# Nanobody substitutions at the YTH domain interface

The target is the YTH domain of Drosophila melanogaster YTH domain-containing protein 1.

Target sequence: TRFFLIKSNNSDNVQLSKNKSVWATLPQNDANLNQAFKEARNVLLIFSVNESGKFAGFARMAAPSRRDIPQVAWVLPPSISPKALGGVIELDWICRKELSFNATLHLHNTWNEGKPVKIGRDGQEIEPKIGGELCRLF

Starting nanobody, numbered sequentially along the chain: EVKLVESGGGLVQPGGSLRLSCAASGFDFSLYGMGWYRQTPGKQRDLVADIDILGVPFYGDSVKGRFTISRDNTKNTVYLQMNSLKPEDTAVYYCAAEDVDTKGYKYWGQGTQVTVSS

Backbone model:
């Protein structure tokens, strides 16, 4: 199983994801996630809204991203078209509960220079042992 | 031709504030991630902050909580608001741009000096 940190600039898009069971990210992350899906039995996405101090839940990638269905109405910056996104990633949401970063301070991601697991860019992979522990804390 | 021009650097006392700007041209700004790096003599460039095309920021540990990155796609400009400045923030600050589809390409400005001195 592989684990990836997903960052969102707003809670509205995470709520849309929970309601519609889809996600979309930038093309580089989209390609990386599709590659991970080919290589692993499960790919888990662990969500956090920037400046929330919390993880927002986690979901399993259900299939490689696809471009043959329309994007949902994501809240995007003005001037940014949905065409700037990768494909639609279908999800199976596993846990919709929030988890405070304060409960995760003992977990360090060796794949991100040993930093606390709460720290990372959108799309940061989490070392699988640490990712599993993080998901058990929800 | 890709052109990144930094401005807003200068001399400031500890505890002070500066706002850096980076004006961009020669590419579709809205499709590039933008960032600020800094370098002191004899050391490697360190990431200060960056912001992707969706407006998601990321900050280096030493500046989180004190610095704020933002972008204005209508002005093709990225900003760095630097508050609570410390002598260790003294460096040349460089603007950088990276293609959203990423082939590892990164464009750099010429830099602007920030000096924090008591």
């Amino acid at each position: 199983t592989r684990f990836f940190l997903i960052k969102s600039n707003n809670s509205d898009n995470v709520q849309l994801s929970k309601n519609k069971s889809v996600w979309a990210t930038l093309p580089q992350n989209d390609a990386n996630l599709n590659q991970a899906f080919k290589e692993a039995r499960n790919v888990l996405l662990i969500f956090s809204v920037n400046e929330s101090g919390k993880f927002a839940g986690f979901a399993r990638m259900a299939a490689p991203s696809r471009r043959d269905i329309p994007q949902v109405a994501w809240v995007l910056p003005p001037s940014i078209s949905p065409k700037a996104l990768g494909g639609v990633i279908e999800l199976d949401w596993i846990c919709r509960k929030e988890l405070s970063f304060n409960a995760t301070l003992h977990l360090h991601n060796t794949w991100n220079e040993g930093k606390p697991v709460k720290i990372g860019r959108d799309g940061q992979e989490i070392e699988p042992k640490i990712g599993g522990e993080l998901c058990r804390l929800f | 031709e890709v052109k990144l021009v930094e401005s807003g650097g200068g001399l400031v006392q500890p505890g002070g504030s500066l706002r850096l700007s980076c004006a961009a041209s020669g590419f579709d700004f809205s499709l590039y991630g933008m960032g600020w790096y800094r370098q002191t003599p004899g050391k490697q460039r360190d990431l200060v902050a960056d912001i992707d095309i969706l407006g998601v920021p990321f900050y280096g540990d030493s500046v989180k909580g004190r610095f704020t990155i933002s972008r204005d796609n209508t002005k093709n400009t990225v900003y760095l608001q630097m508050n609570s400045l410390k002598p260790e923030d003294t460096a040349v600050y460089y603007c950088a741009a990276e293609d959203v589809d990423t082939k590892g390409y990164k464009y750099w400005g010429q830099g602007t000096q920030v000096t924090v001195s008591s």

All structures and binding effects described here come from computation, not from measurement.

## CDR2 and the CDR3 edge

The first variant changes binder Asp52 to Leu and Phe58 to Tyr, both in CDR2. Asp52 rests against target Leu26, near the like charge of target Asp122, while Phe58 lies on target Gly120 and Arg121. The variant is predicted to bind worse, so the starting design remains the incumbent. No reliable placement on the target emerges, and neither substitution can be singled out.

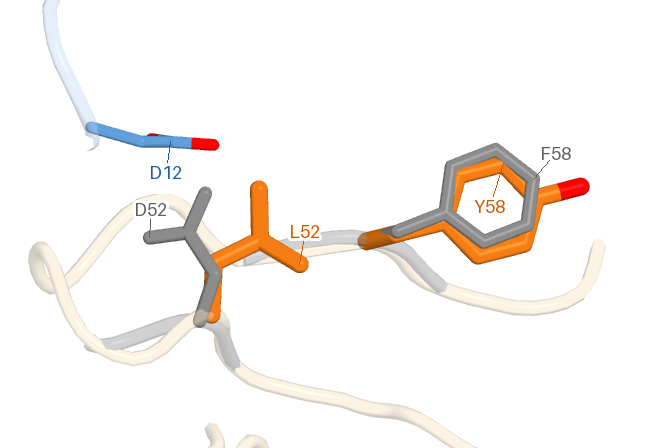
Asp52 to Leu and Phe58 to Tyr, with the old binder overlaid on the new pose, old side chains in gray, new ones in orange and target Asp12 in blue. Here and below, any dashes link polar atoms that lie close in one sampled model; a bond that most other predictions lack is treated as absent in the text.

Next, binder Ile53 goes to Trp and Val56 to His. Ile53 contacts target Leu26, and Val56 grazes target Lys7, Asn9 and Asn50. Predicted affinity is lower, and the pair is dropped. The binding mode becomes uncertain; the larger rings may crowd the interface, but no contacts confirm this.

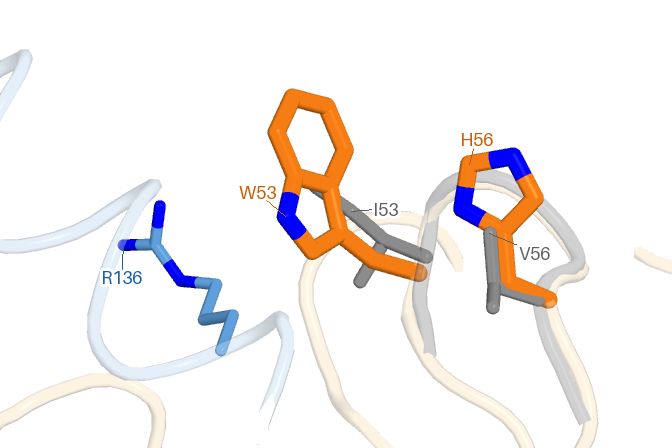
Ile53 to Trp and Val56 to His, with the old binder overlaid on the new pose and target Arg136 drawn.

In CDR3, binder Thr102 to Ser removes a methyl group from a residue that only brushes target Gln28. The substitution is predicted to destabilize the complex and is not kept. Without a dependable pose, the contacts offer no explanation.

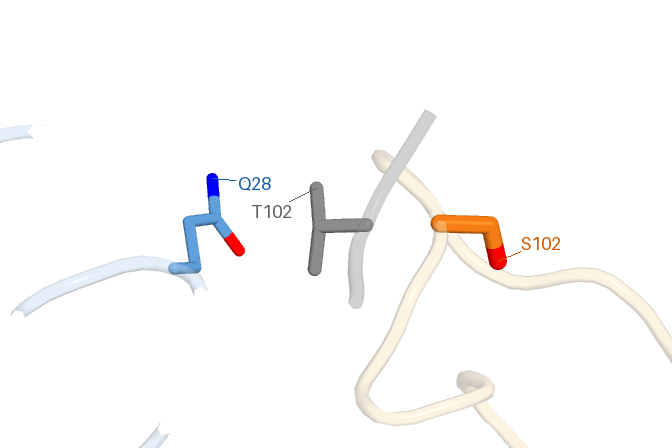
Thr102 to Ser, with target Gln28.

## CDR2 along target Lys7, Asn9 and Asn50

Binder Val56 to Gln puts a longer, polar side chain where valine skims target Lys7, Asn9 and Asn50. This variant is predicted to bind better and becomes the incumbent. Gln56 settles against target Lys7 and Asn9, probably because its reach and neutral amide suit that polar patch. Hydrogen bonds also form from the binder's Leu54 backbone to target Asn9 and from binder Asn73 to target Ser79, and binder Asp52 no longer sits close to target Asp122.

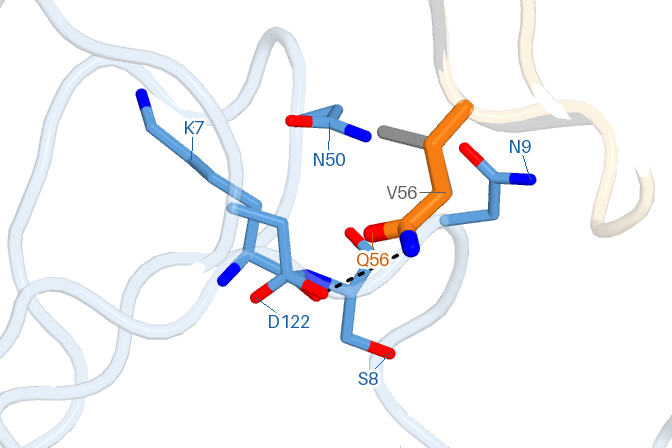
Val56 to Gln, with target Lys7, Ser8, Asn9, Asn50 and Asp122.

Binder Gln56 to Lys replaces the amide lying against target Lys7 and Asn9 with a positive charge. Predicted affinity is far lower, and Gln56 stays. The nanobody has no convincing position on the target, plausibly because the new lysine and target Lys7 repel each other.

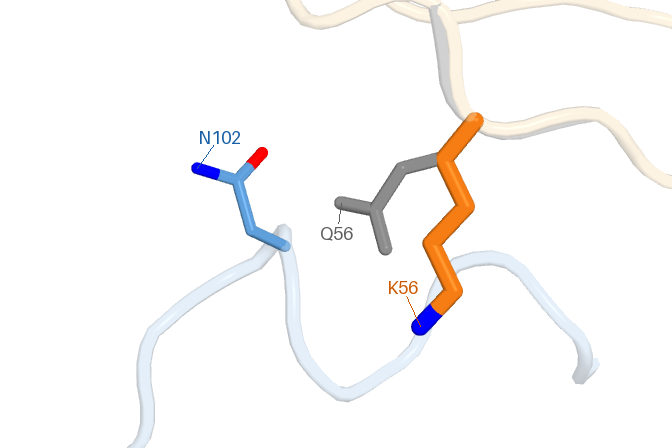
Gln56 to Lys, with the old binder overlaid on the new pose and target Asn102 drawn.

The next variant combines binder Gln56 to Val with Phe58 to Tyr. Gln56 contacts target Lys7 and Asn9, and Phe58 covers target Gly120 and Arg121. Predicted binding is about the same, so the incumbent stands. Val56 again makes only glancing contact, and the backbones of binder Leu54 and Gly55 lose their hydrogen bonds to target Asn9. Tyr58 keeps the ring contacts and adds a hydrogen bond to target Lys115, which may offset the loss of glutamine.

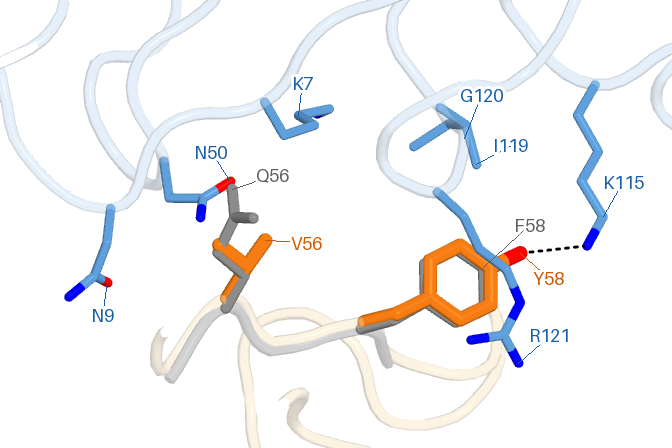
Gln56 to Val and Phe58 to Tyr, with target Lys7, Asn9, Asn50, Lys115, Gly120 and Arg121.

Binder Leu54 to Tyr alters a residue that nestles against target Leu26 and Leu85 and hydrogen-bonds through its backbone to target Asn9. The variant is predicted to bind far worse and is discarded. No trustworthy pose remains. A likely reading is that this aliphatic patch accommodates leucine but not a long, rigid ring with a polar tip.

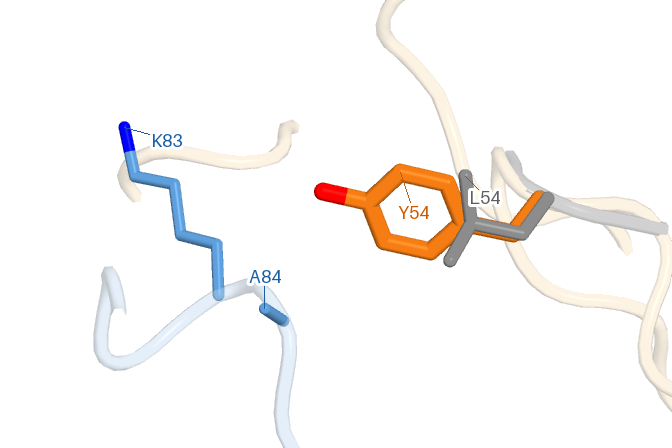
Leu54 to Tyr, with the old binder overlaid on the new pose and target Lys83 and Ala84 drawn.

Binder Gln56 to Val is now paired with Pro57 to Thr. Gln56 lies against target Lys7 and Asn9, while Pro57 scarcely reaches target Asn9 and Asn50. Predicted affinity is slightly higher, and both substitutions carry forward. Thr57 hydrogen-bonds to target Asn50 through backbone and side chain, and Val56 now meets target Lys7 and Ser8, though binder Gly55 loses its backbone bond to target Asn9. Only Thr57 distinguishes this design from the start, so the advantage probably comes from its hydroxyl and backbone NH, both absent in proline.

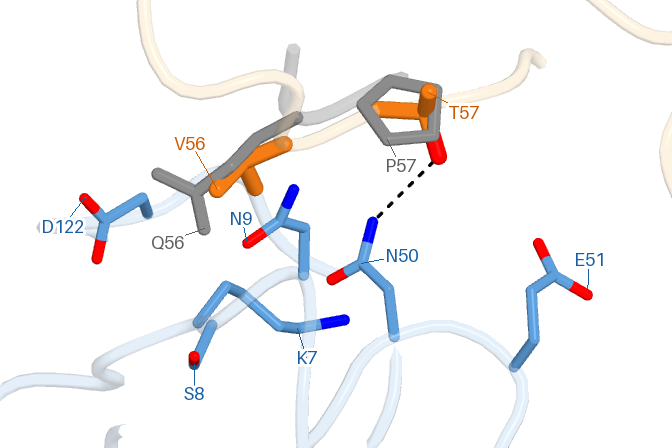
Gln56 to Val and Pro57 to Thr, with target Lys7, Ser8, Asn9, Asn50, Glu51 and Asp122.

## Around target Leu26 and Pro27

In CDR3, binder Val100 to Ile enlarges a residue in faint contact with target Gln28. Predicted affinity is essentially unchanged, and valine is retained. Ile100 reaches target Pro27, and binder Lys103 gains hydrogen bonds to target Asn29 and the backbone of target Asp122. The contacts do not explain why these additions bring no benefit.

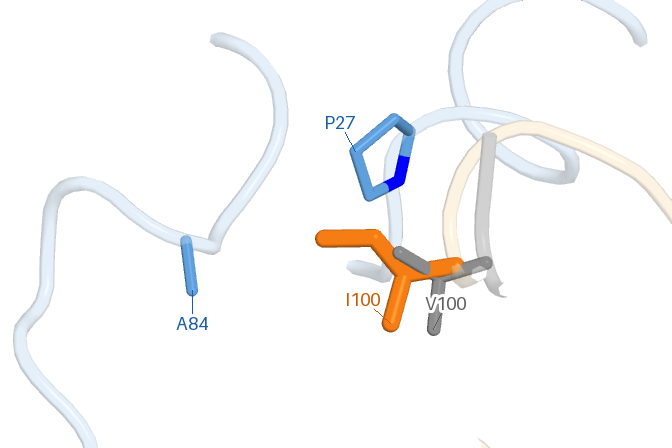
Val100 to Ile, with target Pro27 and Ala84.

Binder Ile53 to Val shortens a CDR2 side chain resting on target Leu26. This is predicted to destabilize the complex, so Ile53 stays. Valine still touches Leu26, but binder Thr57 loses its hydrogen bonds to target Asn50. The extra carbon of isoleucine may help seat the loop.

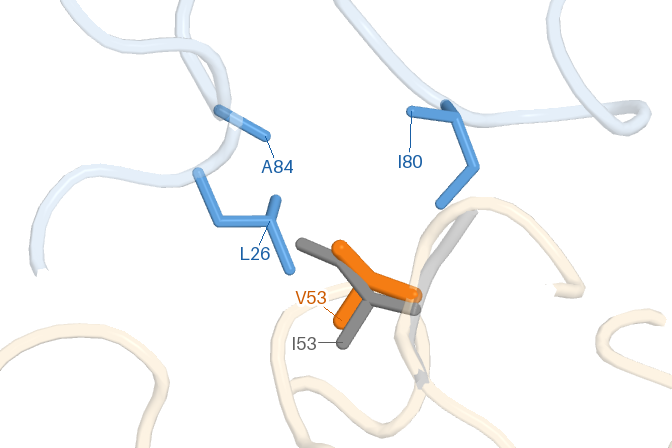
Ile53 to Val, with target Leu26, Ile80 and Ala84.

## The target loops at Pro77 and Lys115

Binder Gly55 to Trp adds a large side chain where glycine hardly meets target Asn9 and Pro77. The variant is predicted to bind slightly better and takes over as incumbent. The indole lies against target Pro77 and Pro78. Proline rings often pair well with aromatic faces, which may account for the small gain.

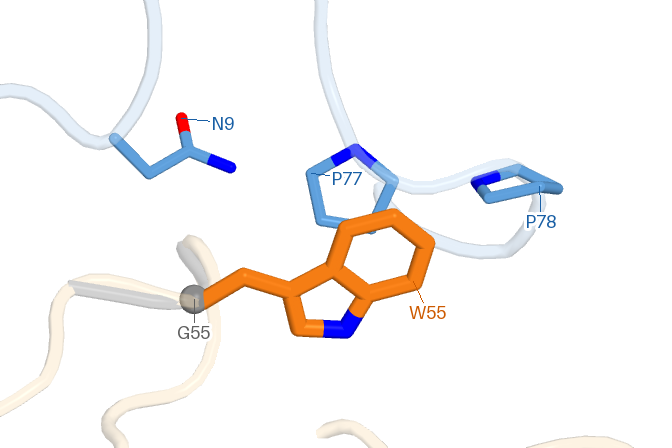
Gly55 to Trp, with target Asn9, Pro77 and Pro78.

Binder Trp55 to Gly comes together with Phe58 to Tyr. Trp55 covers target Pro77 and Pro78, and Phe58 spans target Ile119, Gly120 and Arg121. Predicted binding stays roughly level, and neither substitution is kept. Gly55 gives up the proline packing, while Tyr58 again bonds to target Lys115. Backbone hydrogen bonds shift too: binder Leu54 gains one to target Asn9 and binder Thr102 to target Gln28, while binder Thr57 loses its own to target Asn50. A helpful tyrosine may be cancelling the loss of tryptophan.

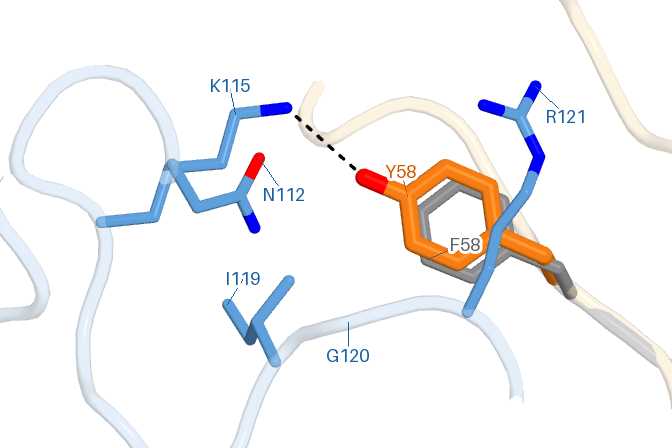
Phe58 to Tyr, with target Asn112, Lys115, Ile119, Gly120 and Arg121.

Binder Phe58 to Tyr is next combined with Asp101 to Tyr in CDR3. Phe58 lies across target Ile119, Gly120 and Arg121, and Asp101 just reaches target Pro27. The pair is predicted to stabilize the complex and enters the incumbent. Tyr58 keeps the ring contacts and bonds to target Lys115. Binder Tyr101 and Val100 both settle against target Pro27, and Val100 forms a backbone-to-backbone hydrogen bond with target Gln28. Both tyrosines plausibly contribute, but their shares cannot be separated here.

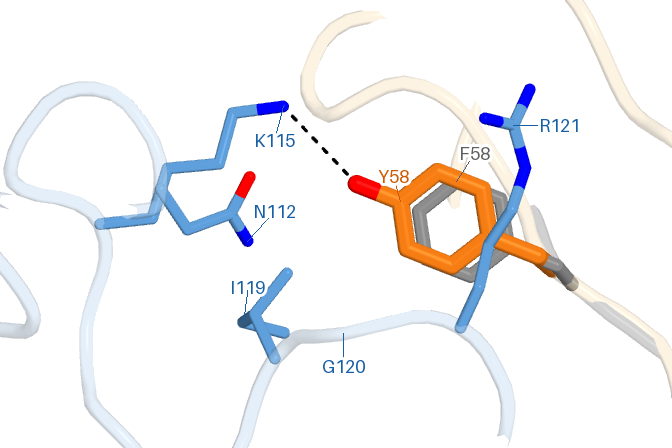
The Phe58 to Tyr substitution, with target Asn112, Lys115, Ile119, Gly120 and Arg121.

## CDR2 and CDR3 near target Leu26, Pro27 and Gln28

One variant changes binder Trp55 to Gly and Lys103 to Pro. In the incumbent, Trp55 contacts target Asn9, Pro77 and Pro78, and Lys103 leans on target Gln28. Predicted affinity is lower, and the pair is set aside. Pro103 still meets Gln28, but Gly55 makes only faint contact. Binder Val56 leaves target Lys7, binder Tyr58 leaves target Ile119, and binder Thr57 loses its backbone bond to target Asn50, suggesting a general loosening of CDR2.

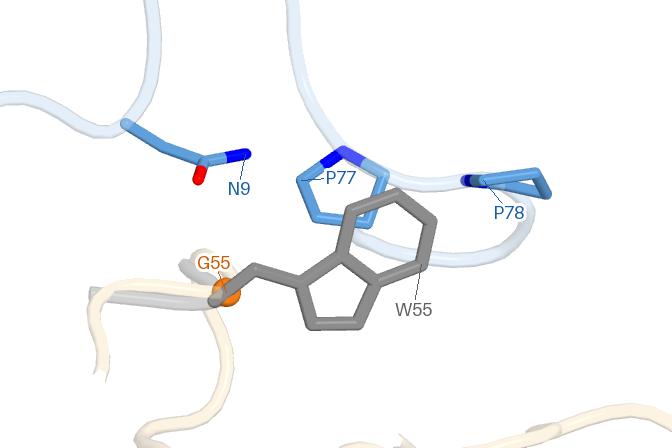
Trp55 to Gly, with target Asn9, Pro77 and Pro78.

Binder Lys103 to Pro is then made alone, again at the contact with target Gln28. It too is predicted to bind worse, so Lys103 remains. The Gln28 contact survives and binder Asn73 bonds to target Ser79, yet binder Trp55 parts from target Asn9, Val56 from target Lys7, and the Thr57 backbone from target Asn50. Proline may constrain CDR3 in a way that shifts how CDR2 sits.

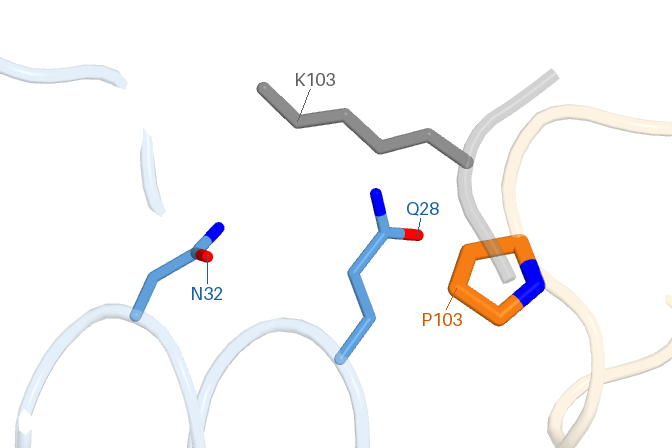
Lys103 to Pro, with target Gln28 and Asn32.

Binder Ile53 to Val is made in the current incumbent, where isoleucine still rests on target Leu26. Predicted affinity again falls, and Ile53 is kept. Valine retains that contact and the binder's Thr102 backbone bonds to target Gln28, but binder Trp55 loses target Asn9. The bonds from binder Thr57 survive this time, so poorer filling beside target Leu26 is the more likely common cause.

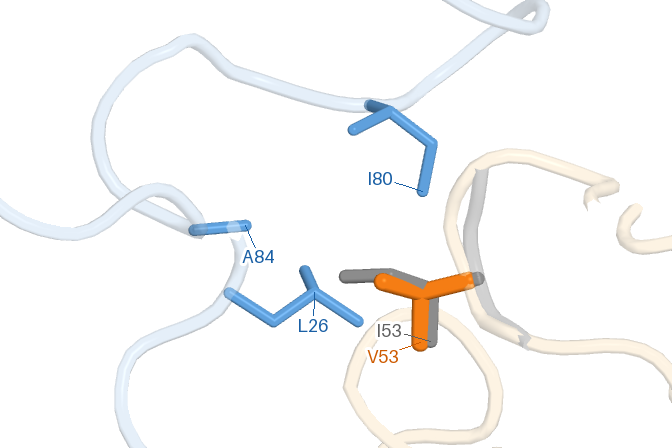
Ile53 to Val, shown with target Leu26, Ile80 and Ala84.

Binder Glu98 to His changes a CDR3 residue with no consistent target contact. The predicted stability of the complex is about the same, and the incumbent holds. His98 does not engage the target either, which probably explains the tolerance. Elsewhere, binder Asp61 gains a salt bridge to target Lys115, while binder Tyr58 loses target Ile119.

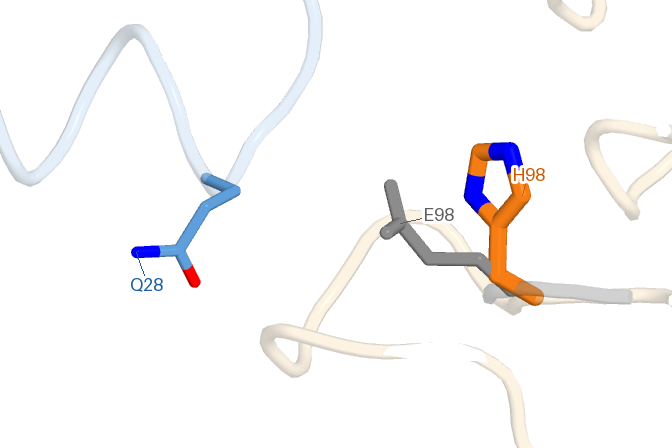
Glu98 to His, with target Gln28.

Binder Val100 to Trp enlarges a residue that touches target Leu26 and Pro27 and shares a backbone hydrogen bond with target Gln28. The substitution is predicted to destabilize the complex and is not adopted. Trp100 keeps the packing and extends to target Ala84, and binder Asn73 bonds to target Ser79. However, the Gln28 bond disappears, binder Trp55 loses target Asn9, and binder Val56 loses target Lys7. Since isoleucine was tolerated earlier, the indole may exceed the room available.

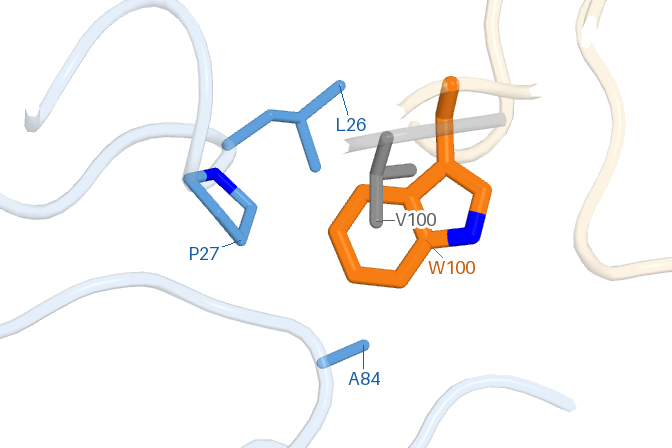
Val100 to Trp, with target Leu26, Pro27 and Ala84.

## The whole interface

The best design carries Gly55 to Trp, Pro57 to Thr, Phe58 to Tyr and Asp101 to Tyr. It is predicted to bind far better than the starting nanobody, with moderate confidence in the modelled interface.

Final sequence: EVKLVESGGGLVQPGGSLRLSCAASGFDFSLYGMGWYRQTPGKQRDLVADIDILWVTYYGDSVKGRFTISRDNTKNTVYLQMNSLKPEDTAVYYCAAEDVYTKGYKYWGQGTQVTVSS

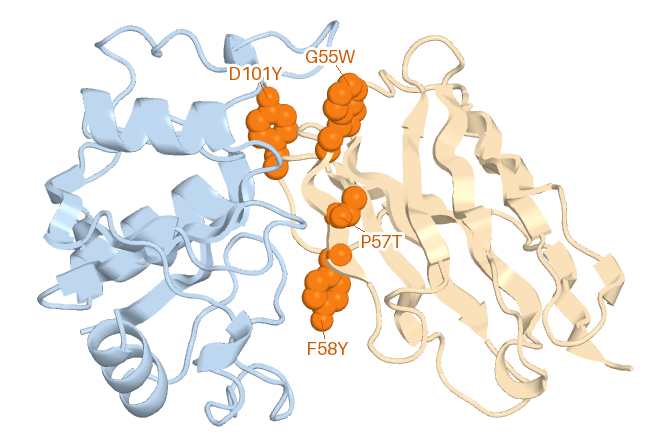
The final complex, with the target in pale blue, the binder in pale orange and side chains that differ from the start as orange spheres.

The predictions favor an interface carried mainly by binder CDR2. Ile53 and Leu54 supply well-sized aliphatic groups at target Leu26, with Leu54 also reaching target Leu85, and an aromatic at binder position 55 adds a little against target Pro77 and Pro78. The polar patch favors neutral hydrogen-bonding residues: either Gln56 against target Lys7 and Asn9, or Val56 with Thr57 bonding to target Asn50. Binder Tyr58 appears useful for adding a bond to target Lys115 while keeping its ring contacts. Binder Asp50 forms a salt bridge with target Arg121, though no variant tests its importance.

In binder CDR3, the predictions favor a modest aliphatic residue at 100 and lysine over proline at 103, along target Pro27 and Gln28. Binder Tyr101 fits there too, but is supported only in combination with Tyr58. On the binder, the predictions argue most strongly against lysine at 56 and tyrosine at 54, and also against shortening Ile53 or Thr102 or placing tryptophan at 100.